A phenylalanine in a loop, with leucines and prolines close by, is the landmark of this site on a nucleotidyl transferase domain-containing protein from unclassified Planctomycetota. Every structure and outcome here is computed; nothing has been measured at the bench.

Target sequence: MKALILCGGLATRLREHAGEFPKALLPVGNKPFVAYLFDQIRSAGLSEVILATGHLHDRIEEAVGSGEAFGGSVRYSRESRPLGTGGAVRLALDLLDDVFLVTNGDSFLDFDLSEFVSAQAGGERPAMVLTEVTERGRYGTVTVEDGLVTGFREKDETSGGLINAGIYILRKADFADVEAGRMVSLEEDLFPRWAPNVSAFVARGYFVDIGTPESYAAVREGFPDAR

Starting minibinder: QKPKENEWYKFSFKVDDYLVTIFFKLKKGRAYALGFVDDEDGELIFDSGNLQADYDDETDKEIAEAFLEKTLVKFNKYLEEINQ

Structure prediction before any mutation:
Amino acid sequence: MKALILCGGLATRLREHAGEFPKALLPVGNKPFVAYLFDQIRSAGLSEVILATGHLHDRIEEAVGSGEAFGGSVRYSRESRPLGTGGAVRLALDLLDDVFLVTNGDSFLDFDLSEFVSAQAGGERPAMVLTEVTERGRYGTVTVEDGLVTGFREKDETSGGLINAGIYILRKADFADVEAGRMVSLEEDLFPRWAPNVSAFVARGYFVDIGTPESYAAVREGFPDAR
Amino acid sequence: QKPKENEWYKFSFKVDDYLVTIFFKLKKGRAYALGFVDDEDGELIFDSGNLQADYDDETDKEIAEAFLEKTLVKFNKYLEEINQ
């Protein structure tokens, strides 16, 4: 099984006059953020990784290279323009197998990824990792019935709940009706359309988010059990 | 110490009122690094982008110090540009 890391739209501006920097390369604890994703993927027995990259592809490719420093082989799927998370997967399909792992490049759930891979390797339907958070209003929540994702709620002021952890097992067949080159979101377009035919995998673990300056500042020096 | 292949190393250096942090990893005779600069309030204000160098028999600290020098060259240029 190959893994795809979604890095295509990930950029930050450290200062108003500084250039943009790939978020996947930002330090968290003792290493670049993407190293946590590579280490987890390797621990699950996956060694072939595709990076979906955008306008900062040169900087990511220079840092990661062929992936030997990160413990695997790396290939690149380059977006020439923003395609969204679903569009980025659609673009990368020729590099992937019939069933593959997808993870966001700006979040990390510290859990045993091999359990998710083992449970979902059969590729019966799209699968999503969910985790419980207590922070209100920061994340949209996901509803689950009988082990299936049934719906998605917008961010609100209610208590926390199950959130999309940004880790999926998907199939080439899921993208049969997705036109190449269209801007399409996994989260906003595809998963809502595929539900309730989406397997829910609820996992416990520390959820790391570097998607905003505030969330990055909270984890920059590390998080529990960071290595 | 002699650094190991495929391990991340982190070194921080106080330079004037700045904290400069170097992360590096070794791969097949090359070192790959990123340098970050925090101001006196601990706010991240600059990154070097990707840095590379050949290495031979250097210690982990010697490698980090070489990348510190490269980072400071880029950072000083950045400071000149924003003060124009």
């Amino acid at each position: 099984m190959k893994a795809l890391i979604l890095c295509g739209g990930l950029a930050t501006r450290l200062r108003e006059h500084a250039g943009e920097f790939p978020k996947a390369l930002l330090p968290v604890g003792n290493k670049p953020f993407v190293a946590y994703l590579f280490d987890q993927i390797r621990s699950a027995g996956l060694s072939e990784v595709i990076l979906a990259t955008g306008h900062l592809h040169d900087r990511i490719e220079e840092a990661v290279g062929s992936g030997e420093a990160f413990g695997g082989s790396v290939r690149y799927s380059r977006e020439s323009r923003p395609l969204g998370t679903g569009g980025a997967v659609r673009l990368a399909l020729d590099l992937l197998d019939d069933v593959f792992l997808v993870t966001n490049g700006d979040s990390f759930l510290d859990f045993d990824l091999s359990e998710f891979v083992s449970a979902q390797a059969g590729g019966e339907r799209p699968a999503m990792v969910l985790t419980e958070v207590t922070e209100r209003g920061r994340y949209g929540t996901v509803t689950v019935e009988d082990g299936l994702v049934t719906g998605f709620r917008e961010k609100d002021e209610t208590s926390g709940g199950l959130i999309n952890a940004g880790i999926y097992i998907l199939r080439k067949a899921d993208f049969a009706d997705v036109e190449a080159g269209r801007m399409v979101s996994l989260e906003e377009d595809l998963f809502p359309r595929w539900a309730p035919n989406v397997s829910a995998f609820v996992a416990r673990g520390y959820f790391v988010d570097i998607g905003t300056p505030e969330s990055y500042a909270a984890v920059r020096e590390g998080f529990p059990d960071a290595r | 110490q002699k650094p190991k292949e495929n391990e991340w190393y982190k070194f921080s250096f106080k330079v004037d009122d700045y904290l400069v942090t170097i992360f590096f990893k070794l791969k097949k005779g090359r070192a790959y690094a990123l340098g970050f600069v925090d101001d006196e309030d601990g706010e991240l204000i600059f990154d070097s982008g990707n840095l590379q160098a050949d290495y031979d028999d250097e210690t982990d600290k010697e490698i980090a110090e070489a990348f510190l020098e490269k980072t400071l060259v880029k950072f000083n240029k950045y400071l000149e540009e924003i003060n124009q």

The 84-residue binder presents its sheet to the target's Phe21, Pro27 and Pro32, with charged target residues such as Arg59 and Arg220 nearby. Each step edits the incumbent, the best design so far, and is compared with it.

## Step 1: K27R and F36Y

With K27R and F36Y, the binder is predicted to bind more tightly, and both edits carry forward. On strand 2, Lys27 only grazes the target's Glu68, whereas arginine hydrogen-bonds to that backbone and rests on Gly71, despite the target's positive Arg42 nearby. On strand 3, Tyr36 keeps the ring contacts with target Phe21 and Pro27 and adds a hydrogen bond to the Leu25 backbone. Binder Lys74 also gains a salt bridge to target Glu62. Either edit could be responsible.

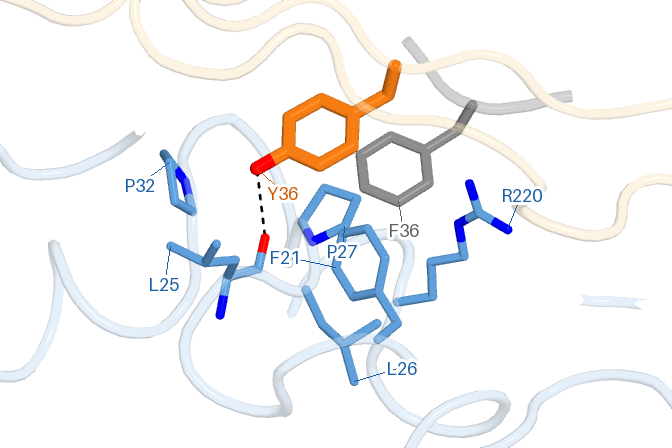
F36Y near target Phe21, Leu25 and Pro27, with the old side chain gray, the new one orange and target residues blue. These views use one predicted model apiece and draw its polar contacts as dashes; the text follows the consensus of the predictions, so the two can differ.

## Step 2: W8Y and F23D

W8Y plus F23D is predicted to bind far more weakly and is discarded. The binder's loop residue Trp8 covers target Lys31, Pro32, Ala35 and Phe70, while Phe23 on strand 2 lies against Pro27, Asn30 and Lys31. The variant has no reliable placement. Shrinking one ring and replacing the other with a charge plausibly removes too much nonpolar surface.

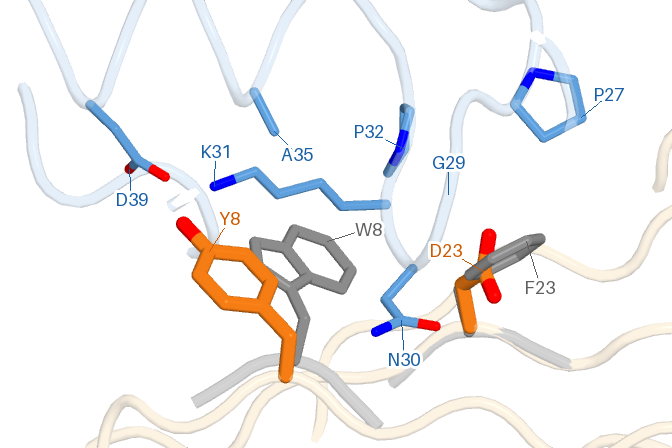
W8Y and F23D laid onto the incumbent's pose, near target Pro27, Lys31 and Pro32.

## Step 3: F23H and Y36K

Much weaker binding is predicted for F23H with Y36K, so the incumbent stays. No convincing complex emerges. Both original rings touch the target's Pro27, and I suspect a polar imidazole and a charged lysine make poor substitutes there.

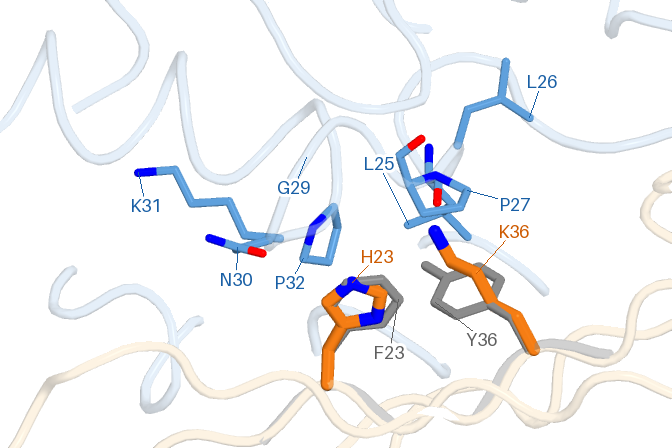
F23H and Y36K overlaid on the incumbent's pose, around target Leu25, Pro27 and Asn30.

## Step 4: L44F and D47Y

L44F and D47Y leave predicted binding about the same and are not kept. In a binder loop, Phe44 adds target Leu26 to leucine's contacts with Leu14 and Phe21. On strand 4, Tyr47 keeps target Phe21 and gains Leu25 but gives up aspartate's salt bridge to Arg59. Links to target Arg220 and Glu62 also go, so gains and losses may cancel.

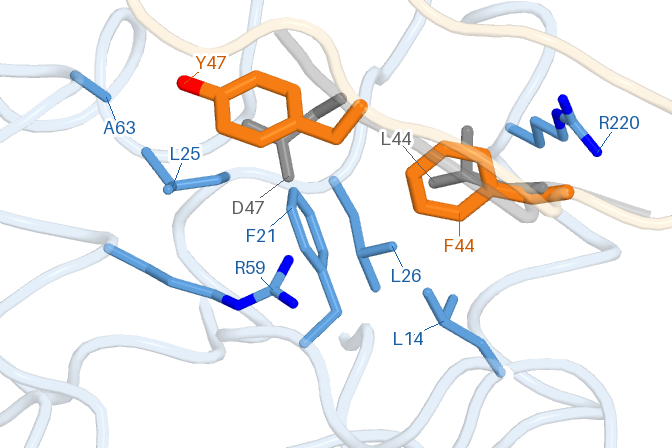
L44F and D47Y among target Leu14, Phe21, Leu25, Leu26 and Arg59.

## Step 5: D47M

D47M alone is predicted to bind far more tightly and becomes the incumbent. The salt bridge to target Arg59 disappears, but methionine settles against Phe21, Leu25 and Leu26. The likely explanation is that this is mainly a greasy patch, where a flexible nonpolar chain fits well and a carboxylate pays for shedding its water.

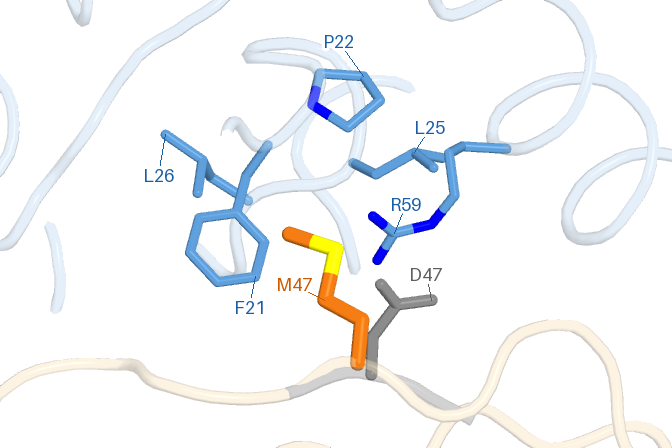
D47M beside target Phe21, Leu25, Leu26 and Arg59.

## Step 6: K10E

The K10E variant is predicted to bind more weakly and is dropped. The incumbent's Lys10, on strand 1, hydrogen-bonds to the target's Gly29 backbone and pairs with Glu221. Glutamate can do neither and retains only the contact with Asn30, which suggests the positive donor matters.

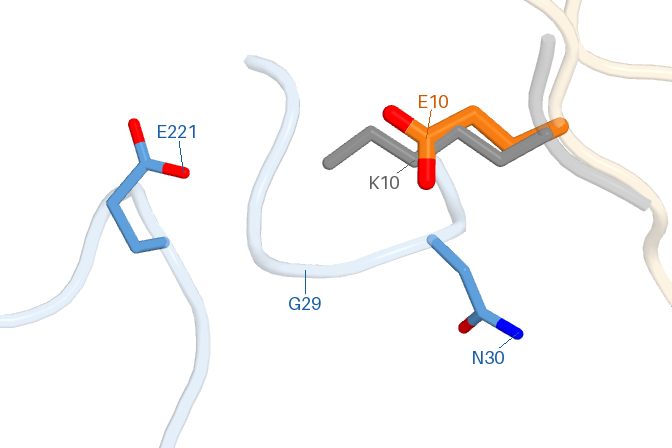
K10E with target Gly29, Asn30 and Glu221.

## Step 7: N6D and E43Q

Together, N6D and E43Q are predicted to bind more tightly, and both are adopted. Both sit in binder loops. Asn6 has no lasting partner, but aspartate forms a salt bridge with target Arg42, while Gln43 leans on target Arg15 just as glutamate does. The new bridge is the obvious candidate, though neither edit is tested alone.

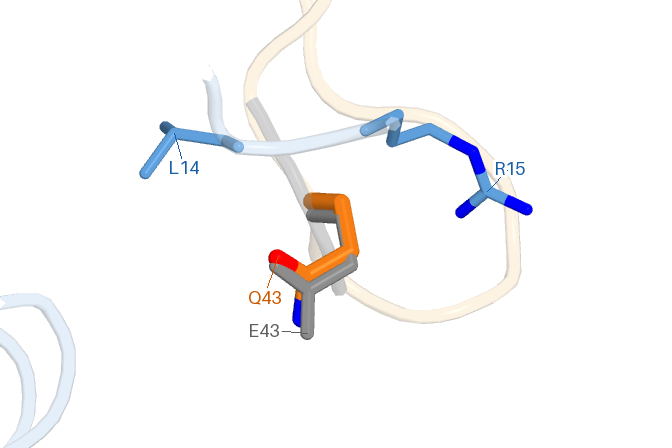
E43Q next to target Leu14 and Arg15.

## Step 8: R27Q and I82V

Predicted binding hardly moves with R27Q and I82V, and the incumbent stands. Gln27 only brushes target Glu68, Ala69 and Gly71, losing arginine's backbone hydrogen bond but also its like-charge encounter with Arg42, perhaps an even trade. Position 82, in the binder's helix, makes no sustained contact either way.

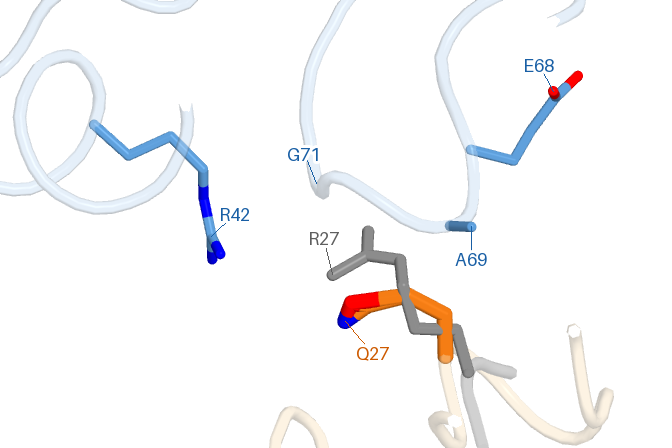
R27Q near target Arg42, Glu68, Ala69 and Gly71.

## Step 9: W8E and Y32W

W8E with Y32W is predicted to bind much more weakly and is rejected. Glu8 pairs with target Lys31 but abandons Pro32, Ala35 and Phe70, and sits near the negative Asp39. On strand 3, Trp32 trades target Glu68 for Phe70 while keeping Ala69. Binder Asp6 loses its salt bridge too. Uncovering the patch beneath Trp8 is probably the main cost.

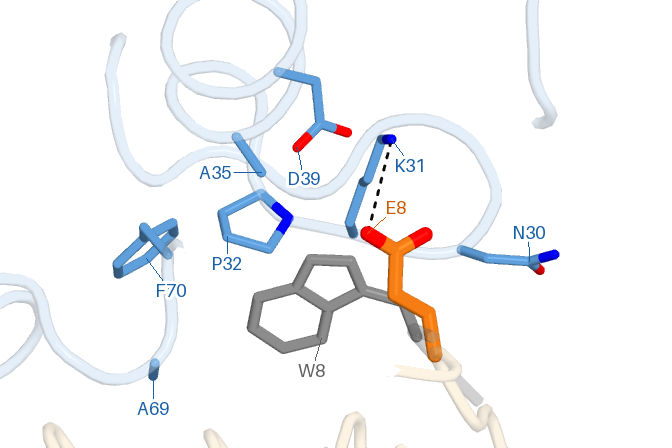
W8E facing target Lys31, Pro32, Ala35, Asp39 and Phe70.

## Step 10: L44A and M47Y

For L44A and M47Y, predicted binding is far weaker, and neither edit survives. Ala44 is too short to hold onto target Leu14 and Phe21. Tyr47 touches the target's Phe21, Leu25 and Arg59, hydrogen-bonding to the arginine's backbone, but misses Leu26. Both edits plausibly loosen the same hydrophobic cluster.

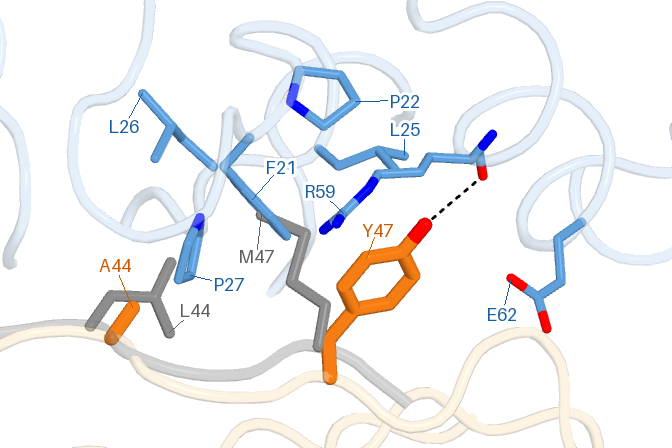
L44A and M47Y around target Phe21, Leu25, Leu26 and Arg59.

## Step 11: D39T and Y78H

D39T and Y78H make no real difference to predicted binding and are left behind. Binder loop position 39 skims target Arg15 before and after, and the helix's Tyr78 has only a glancing contact with target Gly19 to lose. Both look peripheral. Contacts with target Leu26 and Glu62 also lapse, without evident cost.

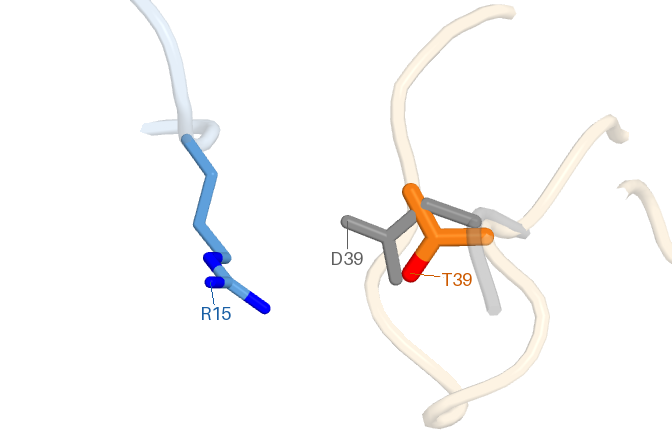
D39T beside target Arg15.

## Step 12: F23L and Q43K

A binder carrying F23L and Q43K is predicted to bind about as well as the incumbent, which stays. Leu23 keeps target Pro27, Asn30 and Lys31 and adds Pro32, so a ring seems unnecessary. Lys43 leaves target Arg15, as like charges might, and binder Lys10 loses its backbone hydrogen bond.

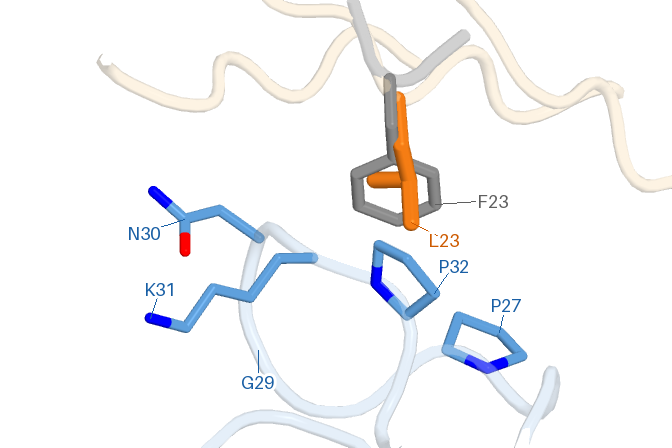
F23L against target Pro27, Asn30, Lys31 and Pro32.

## Step 13: F23E

F23E on its own is predicted to bind more weakly and is set aside. Glutamate still touches target Asn30 and Lys31, even hydrogen-bonding to the latter's backbone, but loses Pro27. Read alongside the leucine result, this suggests the proline wants nonpolar cover.

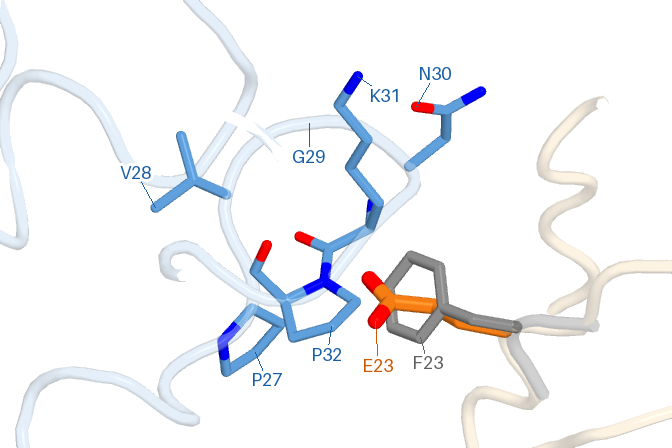
F23E by target Pro27, Asn30 and Lys31.

## Step 14: S12D and F23L

Pairing S12D with F23L leaves predicted binding essentially level, so the incumbent is unchanged. Position 12 on strand 1 stays clear of the target, and Leu23 repeats its earlier contacts. Binder Trp8 gains a backbone hydrogen bond to target Asn30 as Lys10 loses its own to Gly29. Leucine again looks like an adequate stand-in.

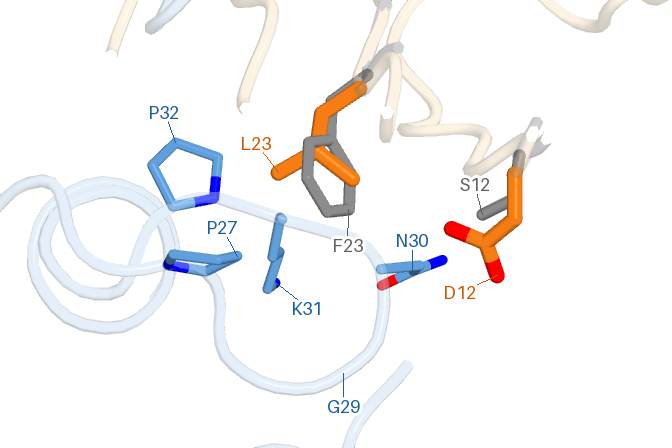
S12D and F23L, with target Pro27, Asn30, Lys31 and Pro32.

## Step 15: D6Y and M47R

D6Y and M47R give far weaker predicted binding and are not retained. The complex is too uncertain to read contacts from. Tyr6 cannot make the salt bridge to target Arg42, and Arg47 would bring a positive charge into the greasy patch beside target Arg59. Either could hurt.

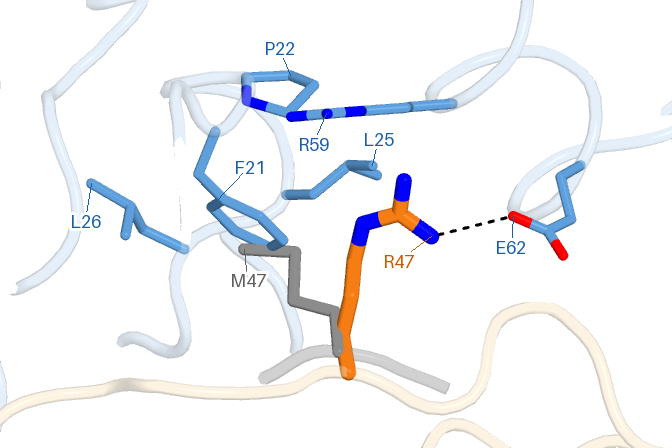
M47R near target Phe21, Leu25, Leu26 and Arg59.

## Step 16: W8D and K25Y

With W8D and K25Y, the design is predicted to bind far more weakly and goes no further. Asp8 exchanges tryptophan's broad packing for a salt bridge to target Lys31. On strand 2, Tyr25 escapes the target's positive Arg42 and rests on Ala69 without lysine's backbone hydrogen bond. Binder Asp6 loses its bridge. As in step 9, an ion pair apparently cannot replace the indole, though a second edit clouds both cases.

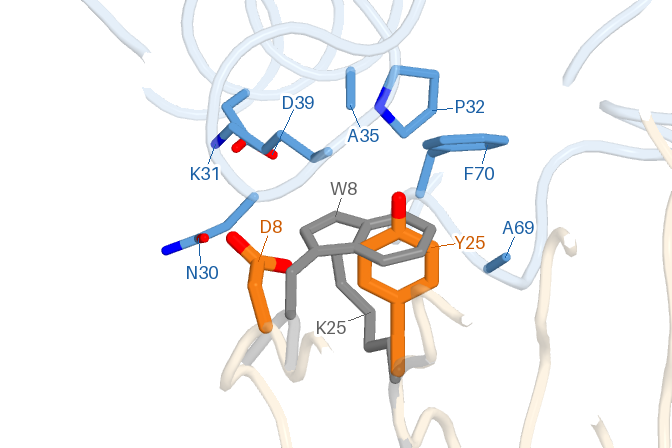
W8D and K25Y near target Lys31, Pro32, Ala69 and Phe70.

## Step 17: W8Y and M47L

Weaker binding is predicted for W8Y with M47L, and the incumbent holds. Tyr8 keeps target Lys31 and Ala35 and hydrogen-bonds to Asp39, but leaves Pro32 and Phe70. Leu47 touches target Phe21 and Leu25 without reaching Leu26. Both edits are conservative, yet each covers less nonpolar surface, which may explain the decline.

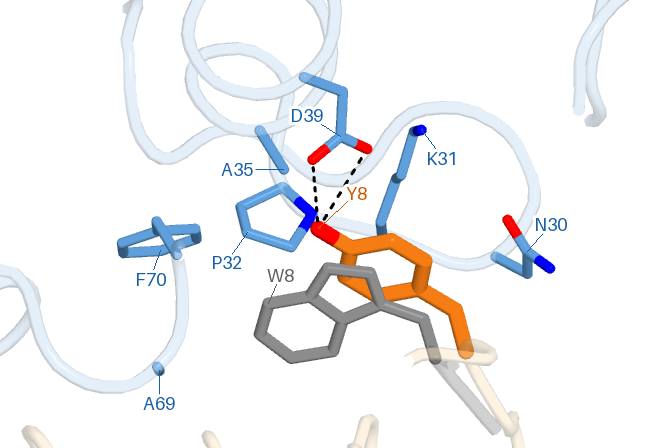
W8Y among target Lys31, Pro32, Ala35, Asp39 and Phe70.

## Step 18: D39R

D39R has little effect on predicted binding and is not taken up. The binder's Asp39 only grazes target Arg15, and arginine makes no persistent contact, so there is probably little for the charge reversal to disturb.

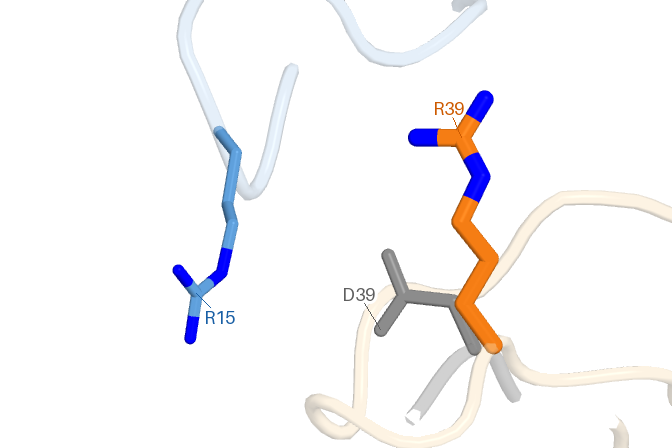
D39R with target Arg15.

## What the target wants

The best design is the incumbent from step 7, carrying N6D, K27R, F36Y, E43Q and D47M. It is predicted to bind far more tightly than the start, with a confidently modelled interface.

Final sequence: QKPKEDEWYKFSFKVDDYLVTIFFKLRKGRAYALGYVDDEDGQLIFMSGNLQADYDDETDKEIAEAFLEKTLVKFNKYLEEINQ

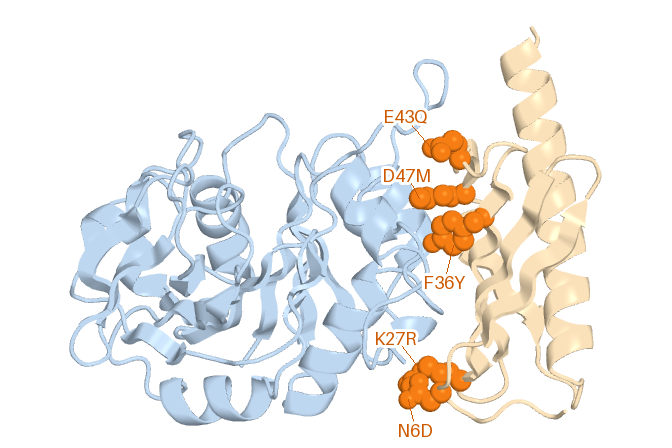
The final complex, with the target pale blue, the binder pale orange and side chains that differ from the start as orange spheres.

The predictions favor nonpolar coverage first. That means methionine at binder position 47 against target Phe21, Leu25 and Leu26, a substantial hydrophobe at 44 beside it, tryptophan at 8 over target Pro32 and Phe70, and phenylalanine or leucine at 23 on target Pro27.

Around that core, they favor lysine at 10 for target Gly29 and Glu221. Aspartate at 6 for target Arg42 and tyrosine at 36 for the target's Leu25 backbone also look useful, though each arrives with a partner edit. Binder positions 12, 39, 78 and 82 appear tolerant.

The main things to avoid are charges at 8, 23 or 47, an acid at 10, and probably shrinking 44. On this surface, the predictions generally favor keeping hydrophobic packing over trading it for a salt bridge or hydrogen bond.